Target, a GH16 domain-containing protein from Streptomycetaceae (possibly one domain of it): MNNWTGCTLTRENWWLSHGIWTFDPPVHIYNGQQGSWASESNGFATGTEGYARFFADNCANPVLNSRSIQVHWNNPYVGSNSYDSNGTDTKFYVPQPAGGGGNNATAEFSAWGL

Starting binder, an 83-residue miniprotein: QLLKEFEYSSENIKDDGERKYASNPKEITEALHKFFIENKVPDEFKKAVYDVLDKLQQAKVPIAAEIEVKDGKLKVKFYELKQ

This is the structural model for those sequences.
């Protein structure tokens, strides 16, 4: 996830409904930096699905402080991959990620502060 | 070459002739944050600018921006950088 919010993003919650972590979300994503994480299937026919939530602080626009961003990814065993940013505060804009297709998908989210 | 232009007009925009050129993603976003905060730009306008910037970055188009406050208007221009 590319952090263009003008804030420091700090890891709040991260969890999987399917699969296991390949590696966890970073504790911090500083403004202008990219944070990355990965999950993978945990066995036969399981796919992977998860959520990562960050709160904002040290914002150039102070009204963004303490607001949260949440991203969701689902790479199912059968069917197409899906992504959203449901649960994100309305003062953030997190469009659909770049990429994200295939069984070994890489999705590139970007976060913007309004 | 000019890729996109945005204009926001308000009676509250200070006409000071302030102008900024930025040629990398970090400088562009920092300049946008500064101008948008200082000129109290509405969220709908900011979202439209960031949506275009996001799409250009996803397409891996190298861009520069010019941001200017003049004549009661805030203008944002995105240019393609030649390789």
């Amino acid at each position: 996830m590319n952090n263009w919010t003008g804030c420091t993003l700090t890891r709040e919650n991260w969890w999987l409904s399917h699969g296991i972590w390949t590696f966890d979300p970073p504790v911090h994503i500083y403004n202008g930096q990219q944070g990355s994480w990965a999950s993978e299937s945990n066995g036969f026919a399981t796919g992977t699905e998860g959520y990562a939530r960050f709160f904002a602080d040290n914002c150039a626009n102070p009204v963004l402080n303490s607001r949260s961003i949440q991203v969701h990814w689902n790479n199912p065993y059968v069917g197409s991959n899906s992504y959203d940013s449901n649960g994100t505060d309305t003062k953030f804009y997190v469009p659909q990620p770049a990429g994200g297709g295939g069984n070994n998908a890489t999705a590139e989210f970007s976060a913007w502060g309004l | 070459q000019l890729l996109k232009e945005f204009e926001y007009s308000s009676e509250n925009i200070k006409d000071d002739g302030e102008r900024k050129y930025a040629s990398n993603p970090k400088e562009i976003t920092e300049a946008l944050h500064k101008f948008f905060i200082e000129n109290k730009v509405p969220d709908e306008f900011k979202k439209a600018v960031y949506d275009v910037l996001d799409k250009l970055q996803q397409a891996k188009v190298p861009i520069a921006a010019e941001i200017e406050v003049k004549d009661g208007k805030l203008k944002v221009k995105f240019y393609e950088l030649k390789q």

The site is built mostly from loops, and includes target residues W4, N61, K91, Y93, S110, W112 and L114. The binder meets it with two helices. All structures and binding outcomes here are computed rather than measured. Each mutant makes replacements in the binder and is compared with the working design, the best so far.

Is L53A predicted to improve binding to the target? No, it makes binding worse. Binder L53, in helix 2, rests against target W112. Alanine keeps that contact, but its methyl group probably covers less of the large ring.

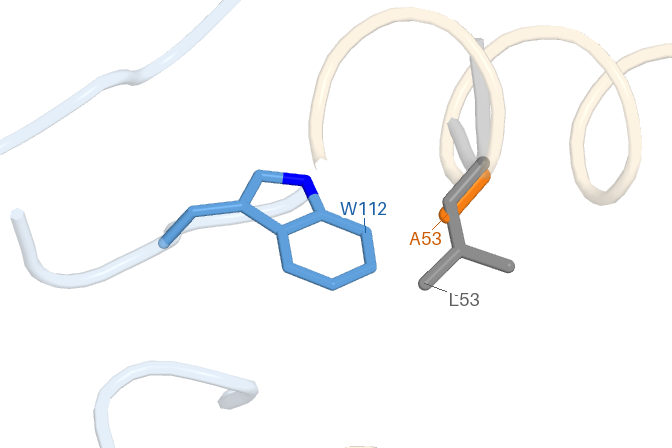
L53A beside target W112, with the old side chain gray, the new one orange and target residues blue. Dashes in these pictures mark polar contacts in a single prediction; only those that persist from model to model count as bonds in the text.

Does Q57R enhance predicted binding? No, it reduces it. This helix 2 position trades a hydrogen bond to target W4 for a salt bridge with target E108. The charge pair apparently does not make up for leaving the tryptophan.

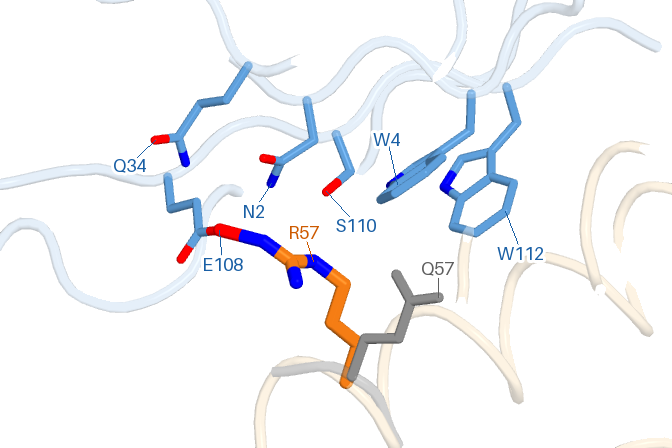
Q57R with target W4, E108, S110 and W112.

How does K46E change predicted affinity? It probably lowers it greatly, and no reliable complex emerges. Binder K46, in helix 2, lies near the like charge of target K91, so glutamate looks attractive. But the lysine also packs against target L114 and hydrogen-bonds to its backbone, a role that may matter more than the repulsion.

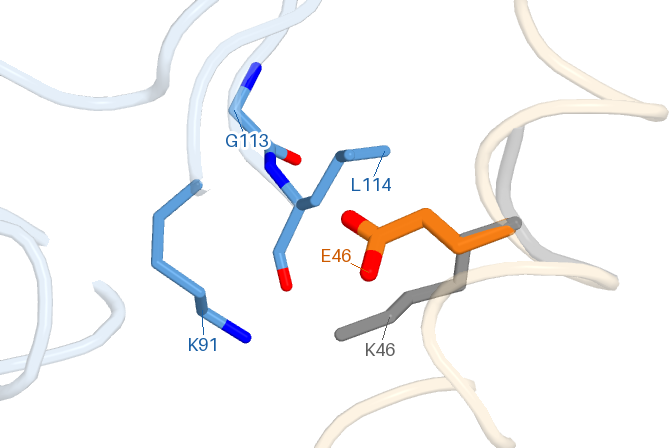
K46E laid onto the working design's pose, with target K91, G113 and L114.

Would K47W with Y50Q be expected to raise or lower binding? Lower it sharply, most likely, with the binder's placement left uncertain. In helix 2, K47 lies against target Y93, while Y50 spans target W112 and L114. Losing that aromatic bridge or adding tryptophan's bulk could each be responsible.

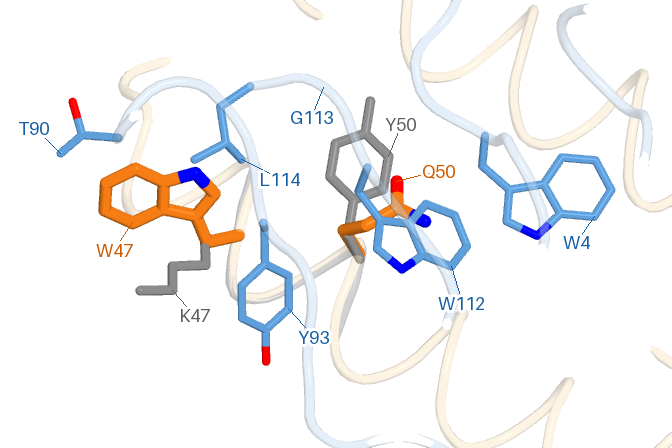
K47W and Y50Q laid onto the working design's pose, with target Y93, W112 and L114.

Can I37V with V61D out-bind the working design in the model? No, it falls far short and yields no trustworthy arrangement. Binder I37, in helix 1, touches target N61, while binder V61 sits in a loop without steady target contact. A charge there might disturb the binder's own fold, but the two effects cannot be separated.

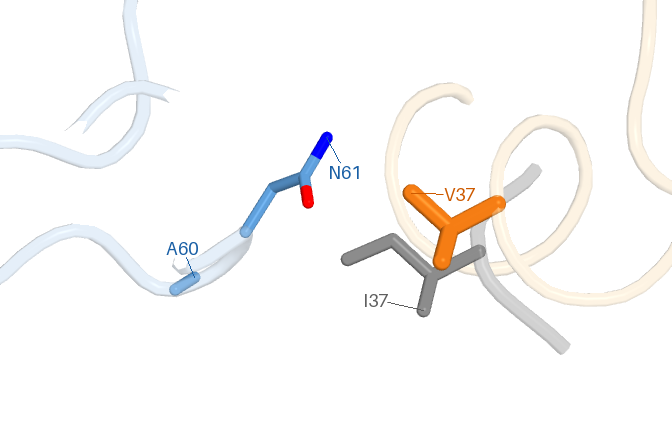
I37V with target A60 and N61.

Does L53Y with D54N represent an improvement in predicted binding? No, a regression. In helix 2, the tyrosine only grazes target W112, and the asparagine stays against target P95 and W112 but lacks aspartate's hydrogen bond to target S110. Binder T29 also leaves W112, while binder Y50 gains target Y93. A poorer fit around W112 is a plausible cause.

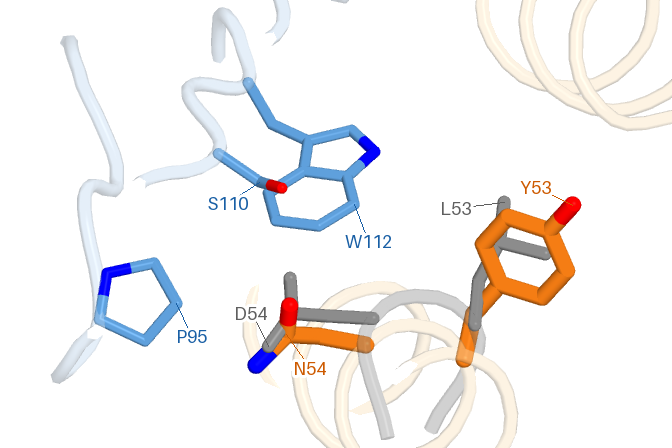
L53Y and D54N with target P95, S110 and W112.

Is I37Y predicted to improve binding? No, it makes binding worse. Tyrosine still meets target N61, but binder T29 loses target W112, suggesting that the larger ring nudges helix 1 out of place.

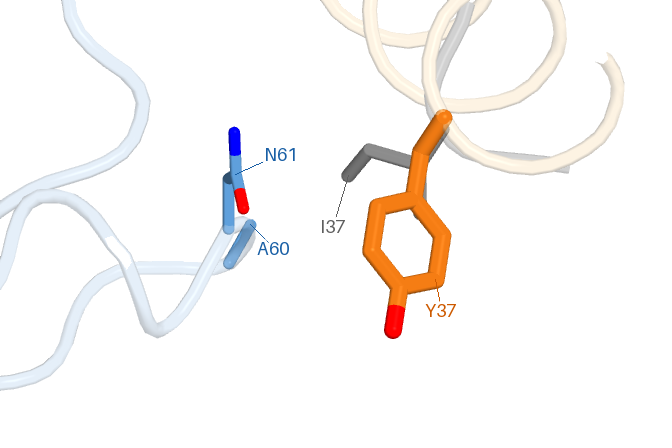
I37Y with target A60 and N61.

Does T29P with H33F enhance modelled binding? No, it reduces it greatly, leaving no dependable picture of the complex. In helix 1, T29 contacts target W4 and W112, and H33 hydrogen-bonds to the W4 backbone. Phenylalanine's side chain cannot form that bond, and proline can strain a helix, so this mutant alone cannot assign the blame.

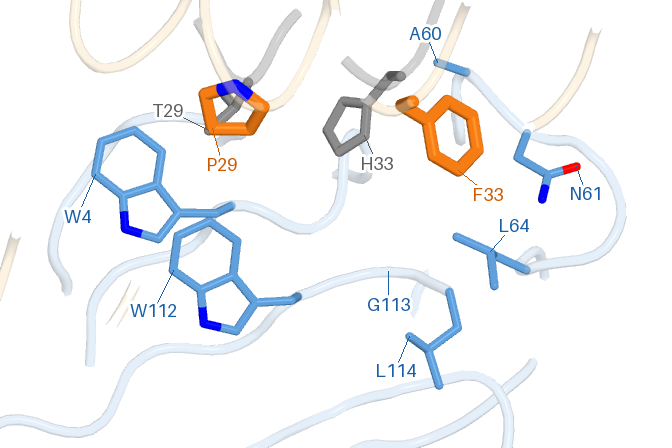
T29P and H33F with target W4, L64, W112 and L114.

How does D51S change predicted affinity? It probably raises it. This helix 2 position gives up a hydrogen bond to target Y93 but stays against the ring, and binder Q57 gains contact with target W112. A small, neutral side chain may be easier to bury here than a charged one. D51S joins the working design.

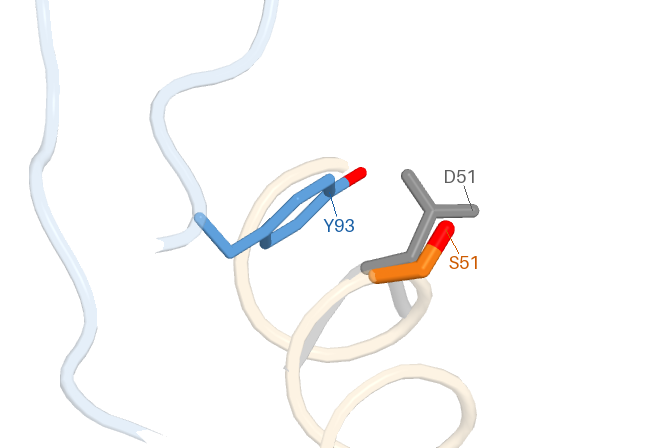
D51S with target Y93.

Would P25W with I37S be expected to raise or lower binding? Lower it, most likely. In helix 1, tryptophan touches target W4 as proline did, but serine has no steady hold on target N61. Binder H33 gains target T5, Q57 shifts from target W112 to W4 and S110, and D43 stops packing against target L114. Losing isoleucine's contact may contribute, though neither replacement is isolated.

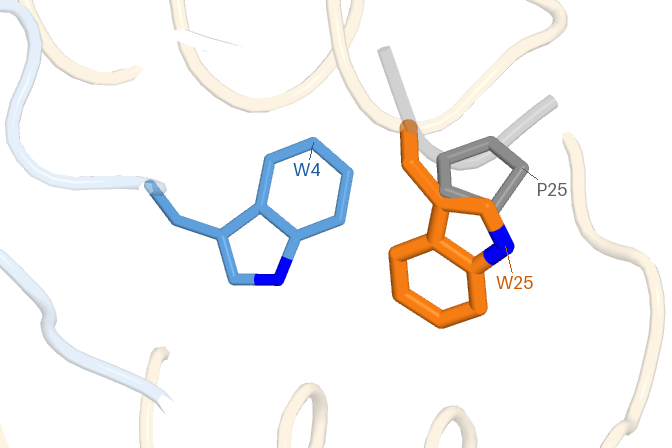
P25W with target W4.

Can A22V with H33Q out-bind the working design in the model? Yes, it can. Glutamine moves position 33's hydrogen bond from the backbone of target W4 to that of T5, and binder E30 gains one to target N31. Position 22, in a strand, has no steady target contact before or after. The new bonds may explain the gain, but an indirect effect of valine remains possible. Both replacements are kept.

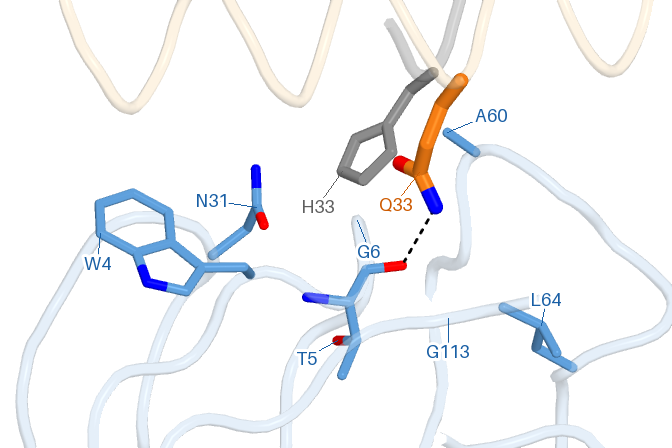
H33Q with target W4, T5, G6 and N31.

Does Q33M with Q57M represent an improvement in predicted binding? No, it is neither clearly better nor worse. Binder M33 packs against target T5 and G6 in place of the backbone hydrogen bond. M57 stays against target W4 and W112 without glutamine's bond to W4. Nonpolar contact may offset the lost bonds, or the replacements may cancel. Neither is kept.

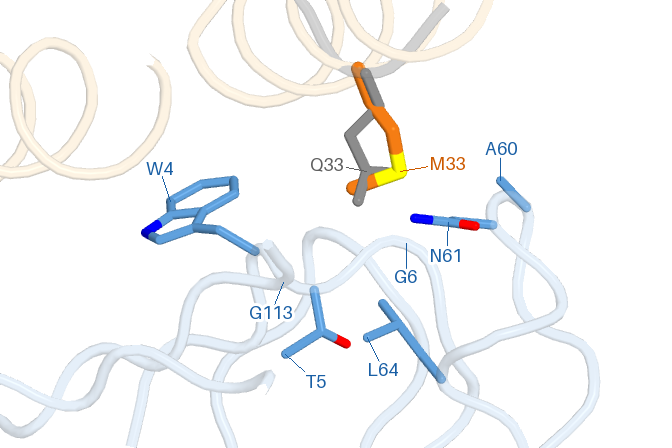
Q33M with target W4, T5 and G6.

Is T29P alone predicted to improve binding? No, it is roughly neutral, and the working design stands. Proline keeps the contacts with target W4 and W112, although binder P25, K26 and E30 lose theirs with target W4, G32 and N31, respectively. This tolerance casts suspicion on H33F in the earlier pairing, though the surrounding sequence has since changed.

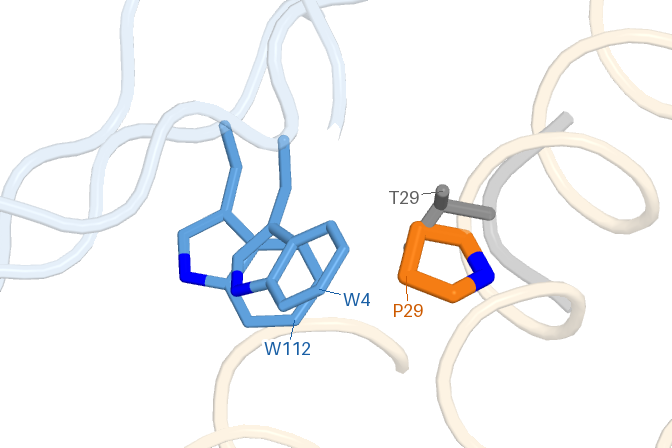
T29P with target W4 and W112.

Does T29P with Q57M enhance predicted binding? Yes, it does. Proline again sits against target W4 and W112, with the same neighboring losses, while methionine retains only its packing against W4. Since T29P alone is neutral, Q57M helps in this setting, perhaps because a flexible, nonpolar side chain suits the ring. Whether it needs the proline is unresolved. Both enter the working design.

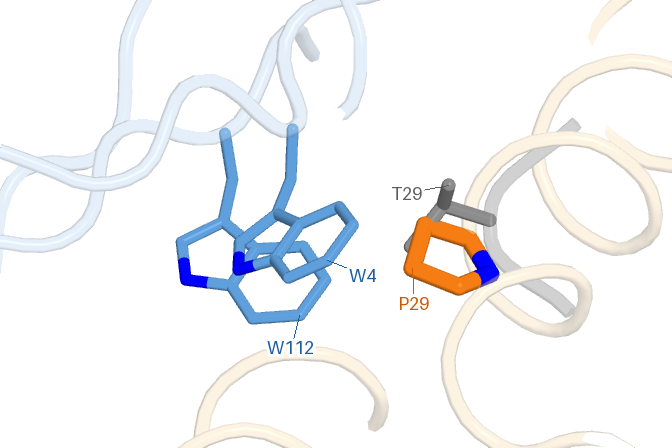
T29P with target W4 and W112.

How does D54F with M57K change predicted affinity? It probably lowers it greatly. Phenylalanine lies against target P95, S110 and W112 but cannot make aspartate's hydrogen bonds to the latter two. Lysine scarcely reaches target W4. Both losses could matter, and the second echoes Q57R.

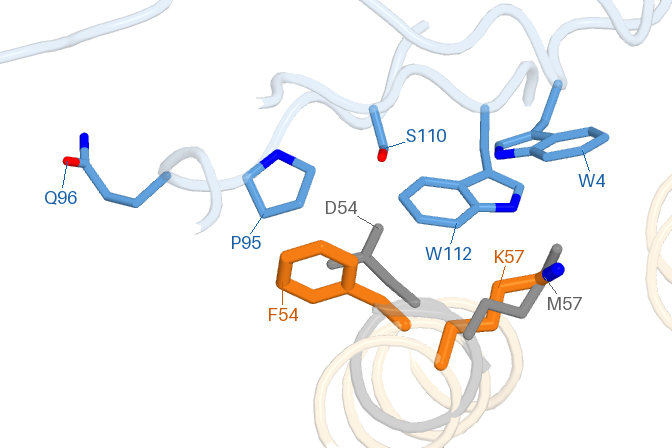
D54F and M57K with target W4, P95, S110 and W112.

Would D43Y with Y50W be expected to raise or lower binding? Lower it, most likely. In helix 2, Y43 swaps a salt bridge with target K91 for a hydrogen bond and packing. W50 keeps target Y93 and W112 and bonds to the target G113 backbone, but loses target L114, which binder K47 now touches. Binder K46 moves away from K91. The new contacts apparently do not repay those given up.

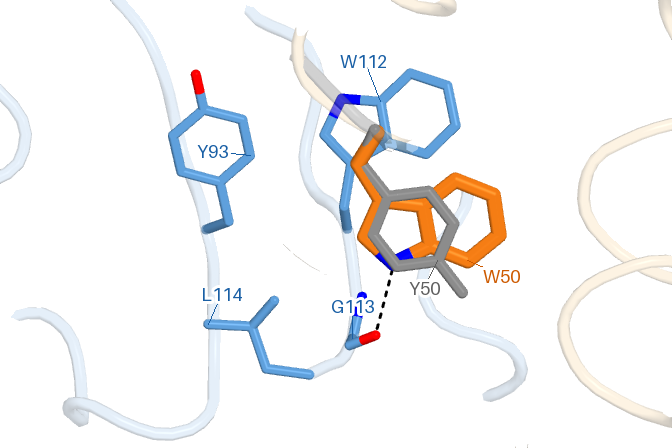
Y50W with target Y93, W112, G113 and L114.

Can D43Y with K47I out-bind the working design in the model? No, it falls far short. Binder Y43 retains target L114 but loses target K91 altogether, while I47 touches target Y93 and L114. Binder K46 again moves away from K91. Both D43Y mutants lack the salt bridge, which suggests it matters, though neither tests it alone.

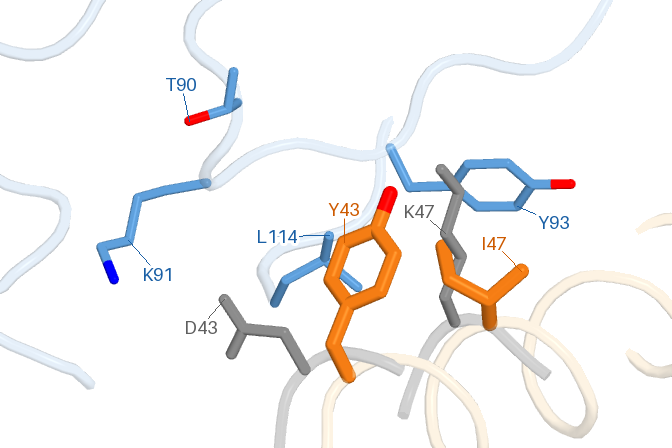
D43Y and K47I with target K91, Y93 and L114.

The best design overall carries A22V, T29P, H33Q, D51S and Q57M. It has a confidently modelled interface and is predicted to bind far better than the start.

Final binder: QLLKEFEYSSENIKDDGERKYVSNPKEIPEALQKFFIENKVPDEFKKAVYSVLDKLMQAKVPIAAEIEVKDGKLKVKFYELKQ

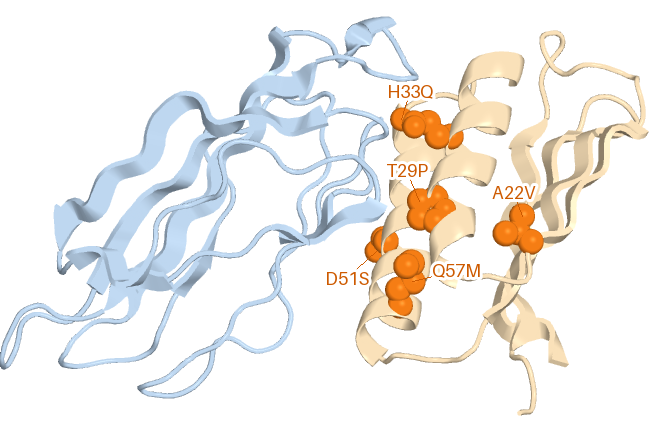
The final complex, with the target pale blue, the binder pale orange and side chains that differ from the start as orange spheres.

The predictions favor a binder that covers target W4 and W112 with well-fitted nonpolar side chains: leucine at 53, and proline at 29 together with methionine at 57. Binder Y50 links target Y93, W112 and L114, with K47 and a small, neutral S51 beside Y93, while I37 rests against target A60 and N61. The favored polar anchors are binder Q33 to the target T5 backbone, D43 to target K91, K46 to the target L114 backbone, and D54 to target S110 and W112.

The predictions argue against reversing the charge at binder position 46, shrinking 53, or placing a tyrosine at 37 or a positive charge at 57. Aromatic replacements at 33, 43, 53 and 54 also look unpromising, although that evidence comes only from paired replacements.